Interviewer: What is the target?

Designer: A bacterial pantothenate kinase, possibly just one domain of it. The binder is a nanobody.

Interviewer: Here is the target sequence: MQVYNSETLANKNVLLSKDRRPPDKLEVLEDRIVVYSRDEILEIPINSMRAKALLDRLSYGGELTQEIYI

And the starting nanobody: QVQLQESGGGLVQAGGSLRLSCAASGQTFSIKYVGWFRQAPGKEREFVALIFWDDGITYYADSVQGRFTISRDNAETTVYLQMNSLKPEDTAVYYCAAYGRGYRIIIYKPDYWGQGTQVTVSS

A model of the two together, with the target as the first chain:
């Protein structure tokens, strides 16, 4: 299980579509990604296109300015 | 279709510990998460902790992180809140809540509520 805090998500420009803010926390599990925000918990199936895009962004170590939305 | 019953509240001195219990009954197979909330006099009800029913993943409010532990007995339909290092500001009515299945949940809109149990922390 890998866990990403809000600061790390902000630095990677990973944002919620709802309010354009980084999530509070993101956890990568074997079968899904769990996204925690102030008022919601969202589960994204690991095999989905959205999960693939998130995993690619989370694994990228370089400097990025392009935003990715959840 | 799901009933929740809290127990374990009481009076405790600052620095002390209490363990709250939430017994779930009814259609418990439909439960995806269980959480604890609290409401102090004159304040809005606030989120405390949440546990994923199936795999035991936990999530905590910042104000209780490191002091409170939510857990579940795998053999029972009971969820616990272990509260350590209690402070007077933890004084509140504590509520158990349950969430049904789905990919998205709204934290402050659980599907079921318990009736609450009073916790009073004296200095």
């Amino acid at each position: 299980m890998q866990v990403y805090n809000s600061e790390t998500l902000a630095n990677k420009n990973v944002l919620l579509s709802k309010d354009r803010r980084p999530p509070d926390k993101l956890e990568v599990l074997e079968d899904r990604i769990v996204v925690y925000s102030r008022d919601e918990i969202l589960e994204i199936p690991i095999n989905s296109m959205r999960a693939k895009a998130l995993l690619d962004r989370l694994s990228y170590g370089g400097e990025l300015t392009q935003e990715i939305y959840i | 279709q799901v009933q929740l019953q809290e127990s374990g509240g009481g009076l405790v001195q600052a620095g002390g510990s209490l363990r709250l219990s939430c017994a779930a009954s009814g259609q418990t197979f439909s439960i995806k998460y269980v959480g604890w909330f609290r409401q102090a006099p004159g304040k809005e009800r606030e989120f405390v902790a949440l546990i994923f029913w199936d795999d035991g993943i936990t999530y905590y409010a910042d104000s209780v992180q490191g002091r409170f532990t939510i857990s579940r007995d795998n053999a029972e339909t009971t969820v616990y809140l272990q509260m350590n290092s209690l402070k007077p500001e933890d004084t509140a009515v504590y509520y158990c809540a349950a969430y049904g299945r789905g990919y998205r949940i709204i934290i402050y809109k659980p599907d079921y509520w318990g009736q609450g149990t009073q916790v009073t922390v004296s200095s």

Where is the site?

Designer: Mainly on the target's strands and adjoining loops, between Asp24 and Glu43, where acidic and hydrophobic side chains mingle. Numbering is sequential along each chain, with no antibody scheme. All structures and binding outcomes here are computed, not measured.

Interviewer: Take the binder's Lys32 to Arg. The lysine forms a salt bridge with target Glu43.

Designer: Predicted affinity is essentially unchanged, so the starting design remains the parent, the best so far on which each variant is built. Arginine keeps the bridge but lies near the target's own Arg32, also positive.

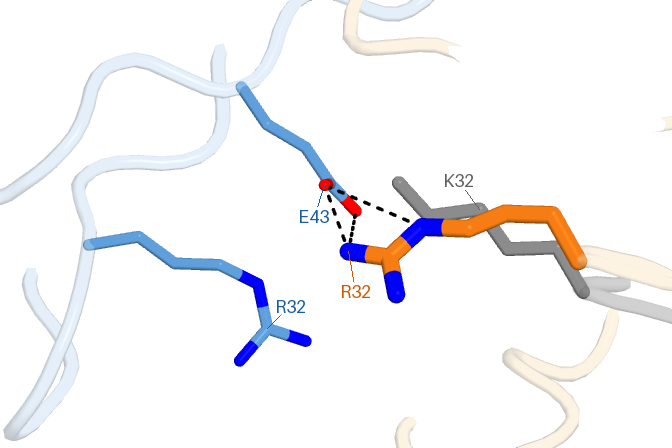
Binder Lys32 to Arg beside target Arg32 and Glu43, with the old side chain gray, the new one orange and target residues blue. Throughout, dashed lines are the polar contacts of just the one model drawn; only those that persist from model to model count as bonds in the text.

Interviewer: What about Tyr59 to Arg, in CDR2? The tyrosine rests against target Tyr36.

Designer: That variant is predicted to bind more weakly, and has no reliable pose. A flexible, charged chain is probably a poor substitute for ring-to-ring contact.

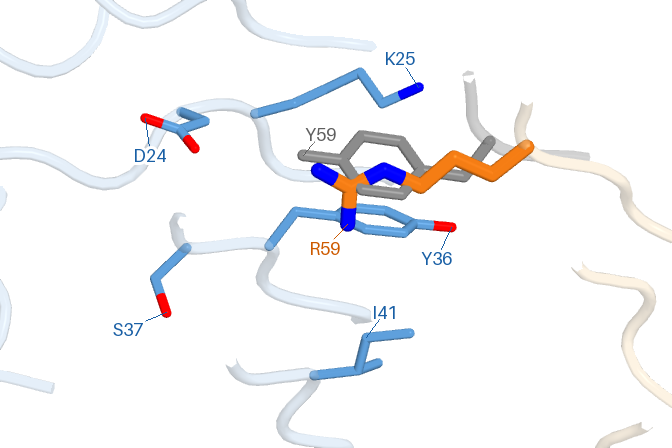
Tyr59 to Arg, with target Lys25, Tyr36 and Ser37.

Interviewer: And Tyr33 to Trp together with Leu50 to Ile? Tyr33 hydrogen-bonds to target Glu43, and Leu50 touches target Ile41.

Designer: Predicted affinity falls sharply, and the placement becomes uncertain. Tryptophan lacks the hydroxyl and isoleucine branches closer to the backbone; either could disturb the fit.

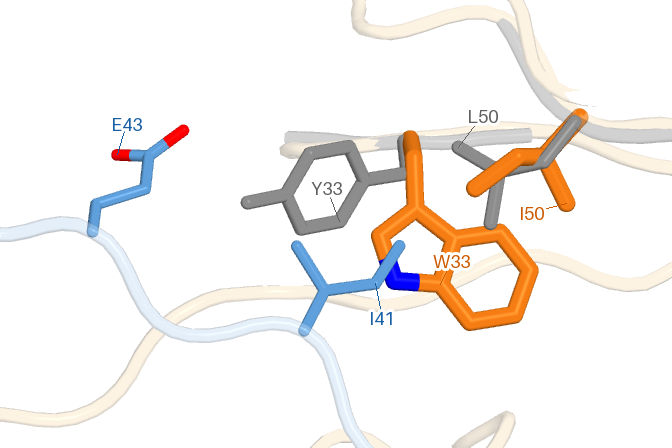
Tyr33 to Trp and Leu50 to Ile, overlaid on the parent's pose, with target Ile41 and Glu43.

Interviewer: In CDR3, Ile107 pairs its backbone with target Asp39 and lies against Asp39, Glu40 and Ile41. What does Ile107 to Leu do?

Designer: Predicted binding stays about level, and the parent stands. Leucine packs only against Asp39, and binder Leu50 loses target Ile41. The backbone hydrogen bond survives, which may matter more.

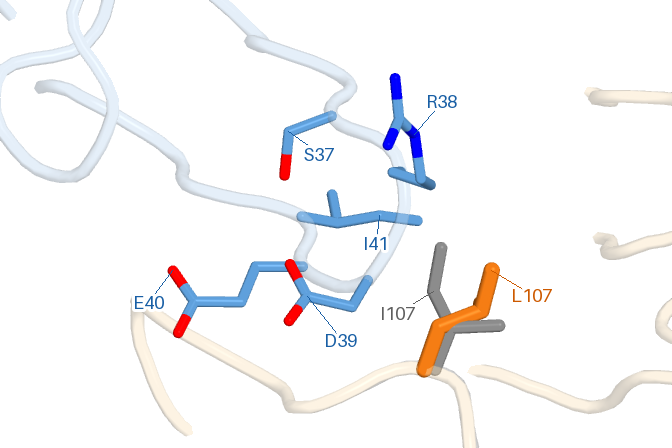
Ile107 to Leu, with target Asp39, Glu40 and Ile41.

Interviewer: How about Asp55 to Tyr? The aspartate makes a salt bridge with target Arg32.

Designer: It is a much poorer predicted binder, with no dependable pose. A bulky, neutral ring cannot form that bridge, which likely anchors CDR2.

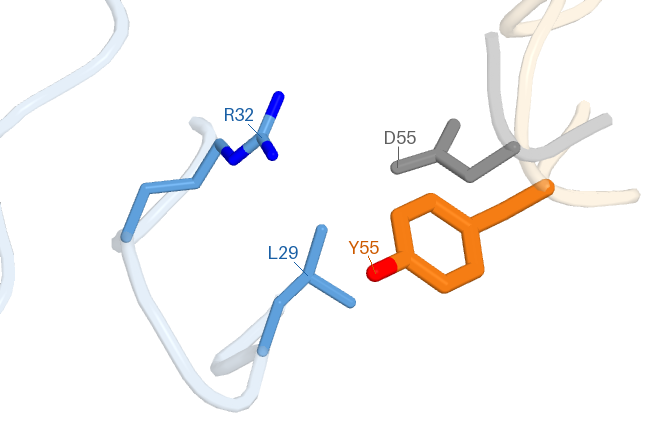
Asp55 to Tyr, with target Leu29 and Arg32.

Interviewer: Ile106 only grazes target Asp39 and Glu40. What happens with Ile106 to Ser?

Designer: Predicted affinity hardly moves, and the isoleucine stays. Serine brushes the same residues, so there was apparently little to lose.

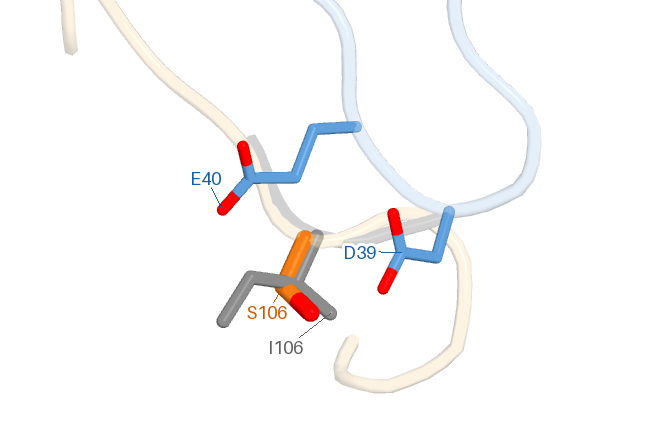
Ile106 to Ser, with target Asp39 and Glu40.

Interviewer: And Tyr59 to Gly, removing the ring that meets target Tyr36?

Designer: Predicted affinity decreases, and the model cannot settle on a pose. Together with the arginine result, this suggests the tyrosine itself is useful.

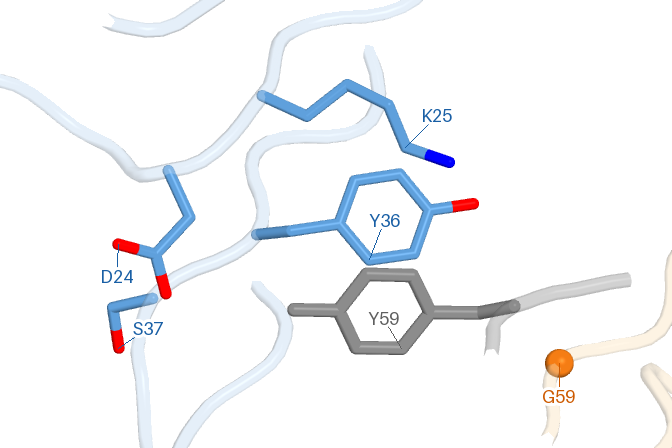
Tyr59 to Gly, with target Lys25, Tyr36 and Ser37.

Interviewer: What about Tyr103 to Gly? This tyrosine lies against target Glu43 and Pro45, and pairs its backbone with Glu43.

Designer: The variant is predicted to bind more tightly and becomes the parent. The backbone bond remains, and binder Phe52 now reaches target Glu43, although binder Lys32 loses its bridge and Arg104 its packing on target Glu40. Glycine may let the loop settle more comfortably along the strand.

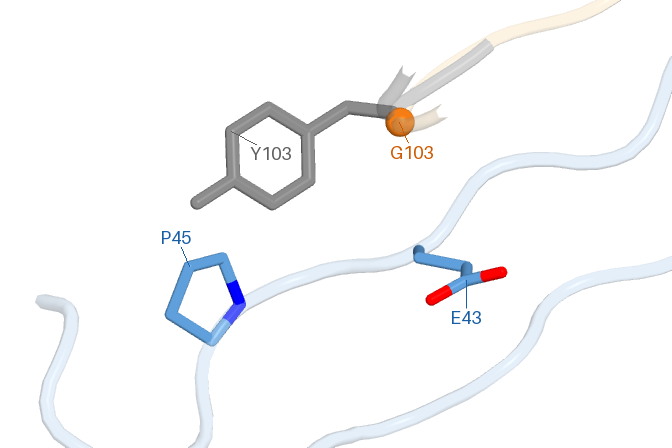
Tyr103 to Gly, with target Glu43 and Pro45.

Interviewer: On that parent, what does Asp55 to Gln do to the residue bridging target Arg32?

Designer: Predicted affinity falls. Glutamine hydrogen-bonds to target Asp31 instead, and binder Phe52 loses target Glu43. A neutral amide seems not to replace the charge.

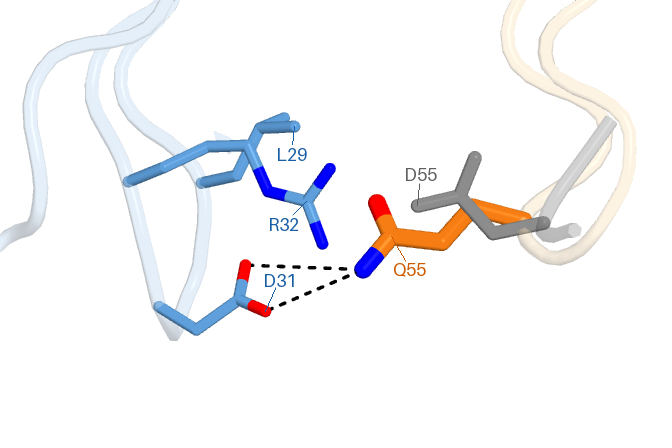
Asp55 to Gln, with target Leu29, Asp31 and Arg32.

Interviewer: And Gly103 to Arg? The glycine holds target Glu43 through its backbone.

Designer: That gives a poorer predicted binder. Arginine keeps the backbone bond and touches target Pro45, and the Lys32 bridge returns, but Phe52 loses target Glu43. This resembles the tyrosine arrangement, suggesting that bulk here hinders the fit.

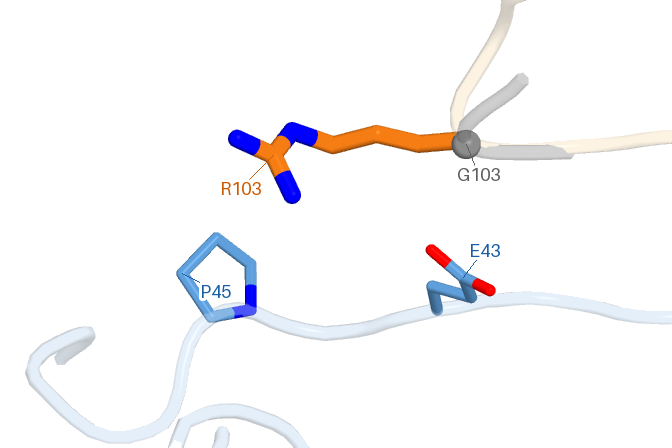
Gly103 to Arg, with target Glu43 and Pro45.

Interviewer: Ile57 sits against target Leu29. How does Ile57 to Arg fare?

Designer: Predicted affinity rises, and this is the new parent. Arginine still touches Leu29 and adds a salt bridge to target Glu27, apparently outweighing its closeness to target Arg32. Binder Tyr59 also shifts, gaining target Ile41 and a hydrogen bond to the Ser37 backbone, while some packing elsewhere is lost.

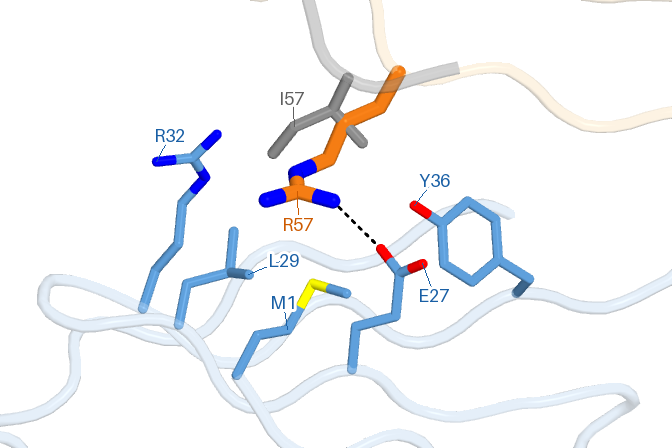
Ile57 to Arg, with target Glu27, Leu29 and Arg32.

Interviewer: With Arg57 present, what about Asp55 to Gln again? The aspartate still bridges target Arg32.

Designer: It is predicted to bind far more weakly. Glutamine now hydrogen-bonds to Arg32, but the ion pair is gone. Aspartate may also offset the positive charges of binder Arg57 and target Arg32, which would explain the steeper cost.

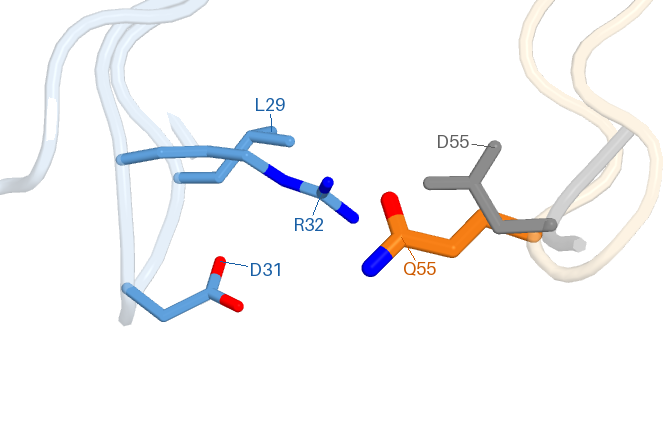
Asp55 to Gln, with target Leu29, Asp31 and Arg32.

Interviewer: Consider Gly102 to Arg with Ile106 to Tyr. Gly102 has no steady contact, and Ile106 just skims target Asp39.

Designer: This is a better predicted binder, and both mutations carry forward. Arg102 lies along target Glu43 and forms a salt bridge with it, despite target Arg32 nearby. Tyr106 packs against target Glu40, and binder Arg104 regains target Leu42. Both mutations give underused positions a partner, so either or both could be responsible.

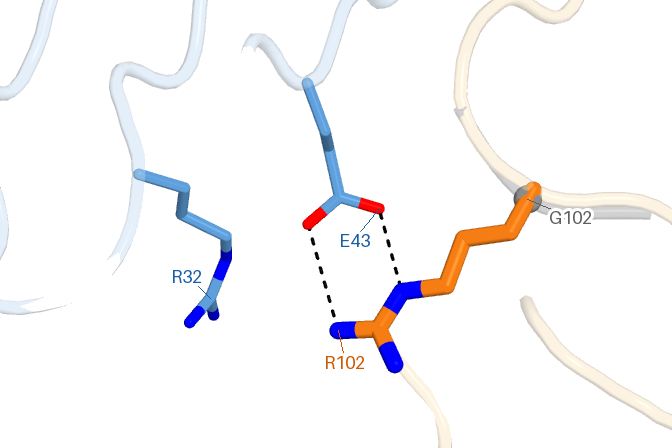
Gly102 to Arg, with target Arg32 and Glu43.

Interviewer: And Arg104 to Ser? The arginine bridges target Glu40 and touches Leu42, near the positive Arg50.

Designer: Predicted affinity decreases. Serine keeps Leu42 but loses the bridge, and binder Arg102 and Gly103 both let go of target Glu43. Arg104 probably steadies this whole stretch of CDR3.

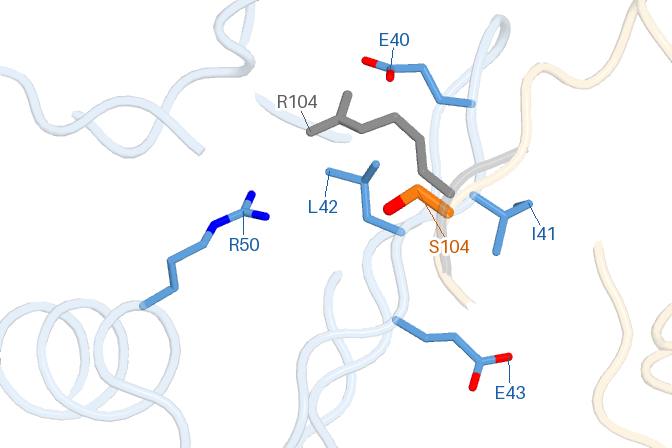
Arg104 to Ser, with target Glu40, Leu42, Glu43 and Arg50.

Interviewer: What does Arg57 to Phe do, given that the arginine meets target Glu27 and Leu29, close to Arg32?

Designer: Predicted affinity falls steeply. The ring lies against Leu29 and Arg32, but the Glu27 bridge disappears, as do binder Tyr59's hydrogen bonds to target Asp24 and Ser37. Hydrophobic contact alone seems insufficient here.

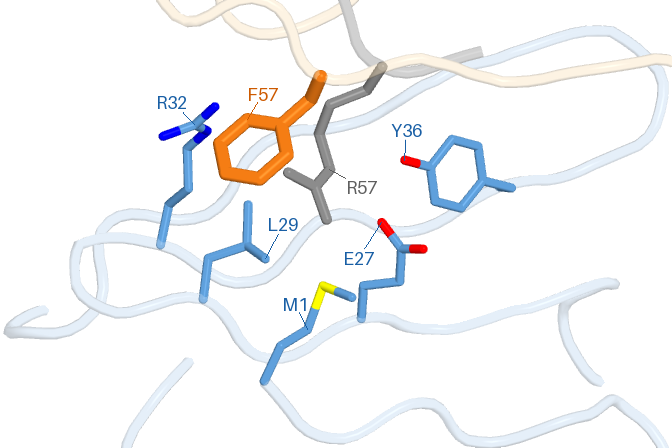
Arg57 to Phe, with target Glu27, Leu29 and Arg32.

Interviewer: How about Arg57 to Ile with Arg102 to Gly? Those arginines bridge target Glu27 and Glu43, respectively.

Designer: The variant is predicted to bind more weakly. Ile57 keeps only target Leu29, Gly102 makes no lasting contact, and Tyr59 loses the same hydrogen bonds. That fits the earlier results at position 57, but leaves Arg102's own share unresolved.

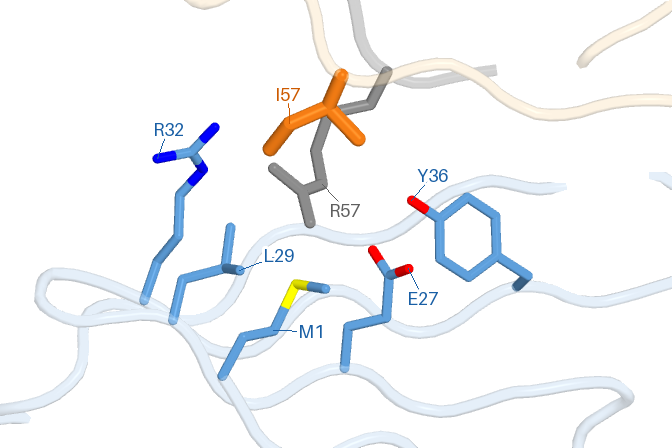
Arg57 to Ile, with target Glu27, Leu29 and Arg32.

Interviewer: Phe52 contacts target Val34, Tyr36, Ile41 and Glu43. What happens with Phe52 to Asn?

Designer: It is a far poorer predicted binder. Asparagine scarcely reaches target Arg32 and Glu43, and binder Arg57 loses its bridge. Binder Tyr33 and Leu50 pick up target Ile41, but a small polar side chain presumably leaves the hydrophobic patch poorly covered.

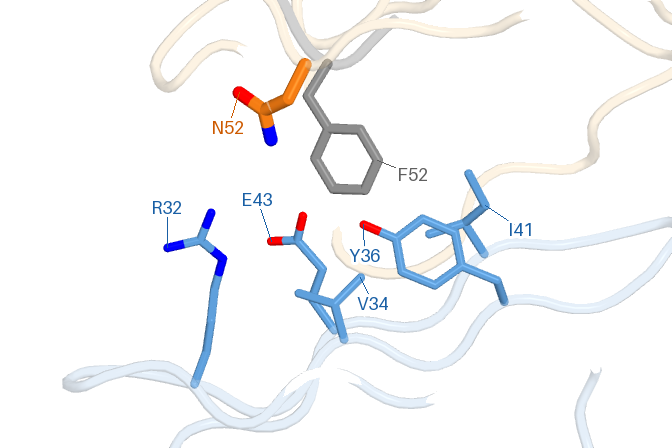
Phe52 to Asn, with target Val34, Tyr36, Ile41 and Glu43.

Interviewer: And Arg104 to Tyr with Tyr106 to Asn? Arg104 bridges target Glu40 and touches Leu42, while Tyr106 rests on Glu40.

Designer: Predicted affinity decreases greatly. Tyr104 touches and hydrogen-bonds to Glu40, Asn106 makes only glancing contact, and binder Tyr59 loses its hold on target Asp24 and Ser37. The missing charge plausibly contributes, as with serine, but the two mutations cannot be separated.

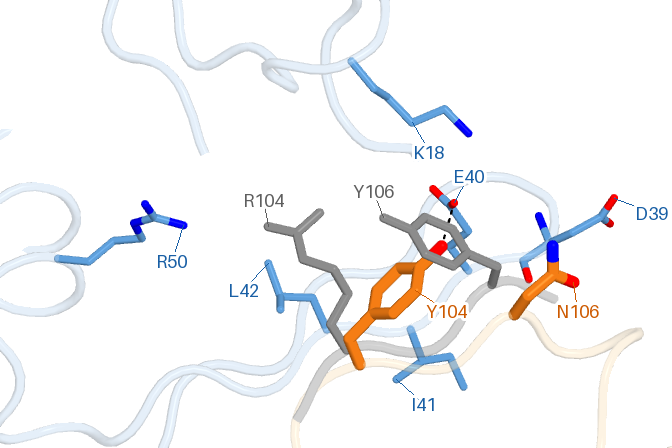
Arg104 to Tyr and Tyr106 to Asn, with target Asp39, Glu40 and Leu42.

Interviewer: Which design comes out best overall?

Designer: The one carrying Ile57 to Arg, Gly102 to Arg, Tyr103 to Gly and Ile106 to Tyr. It has a confidently modelled interface and is predicted to bind far more tightly than the start.

Its sequence is: QVQLQESGGGLVQAGGSLRLSCAASGQTFSIKYVGWFRQAPGKEREFVALIFWDDGRTYYADSVQGRFTISRDNAETTVYLQMNSLKPEDTAVYYCAAYGRRGRIYIYKPDYWGQGTQVTVSS

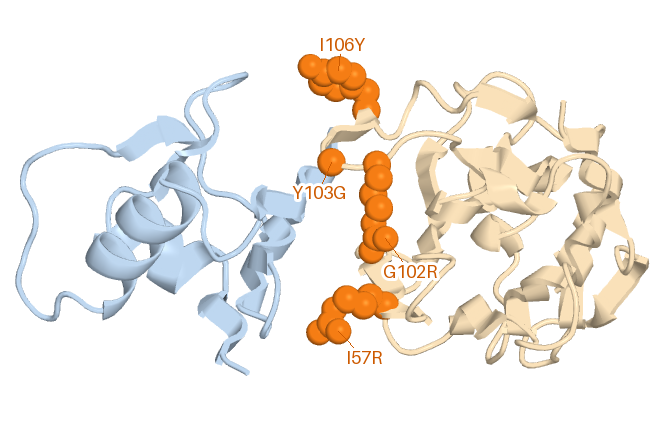
The final complex, target pale blue and binder pale orange, with side chains that differ from the start as orange spheres.

Interviewer: So what does this target want from a binder?

Designer: The predictions favor a CDR3 that pairs like an extra strand, with the backbones of binder residues 103, 105 and 107 meeting target Glu43, Ile41 and Asp39. Glycine does best of the residues tried at 103. They also favor aromatic cover: binder Phe52 over target Val34, Tyr36 and Ile41, and Tyr59 beside target Tyr36.

Around that core, they favor matched charges: binder Asp55 for target Arg32, Arg57 for Glu27, and Arg104 for Glu40. Binder Arg102 and Tyr106 help as a pair, while conservative swaps at 32 and 107 make little difference. The changes to avoid are neutralizing 55, 57 or 104, removing the rings at 52 or 59, adding bulk at 103, and the paired swap at 33 and 50.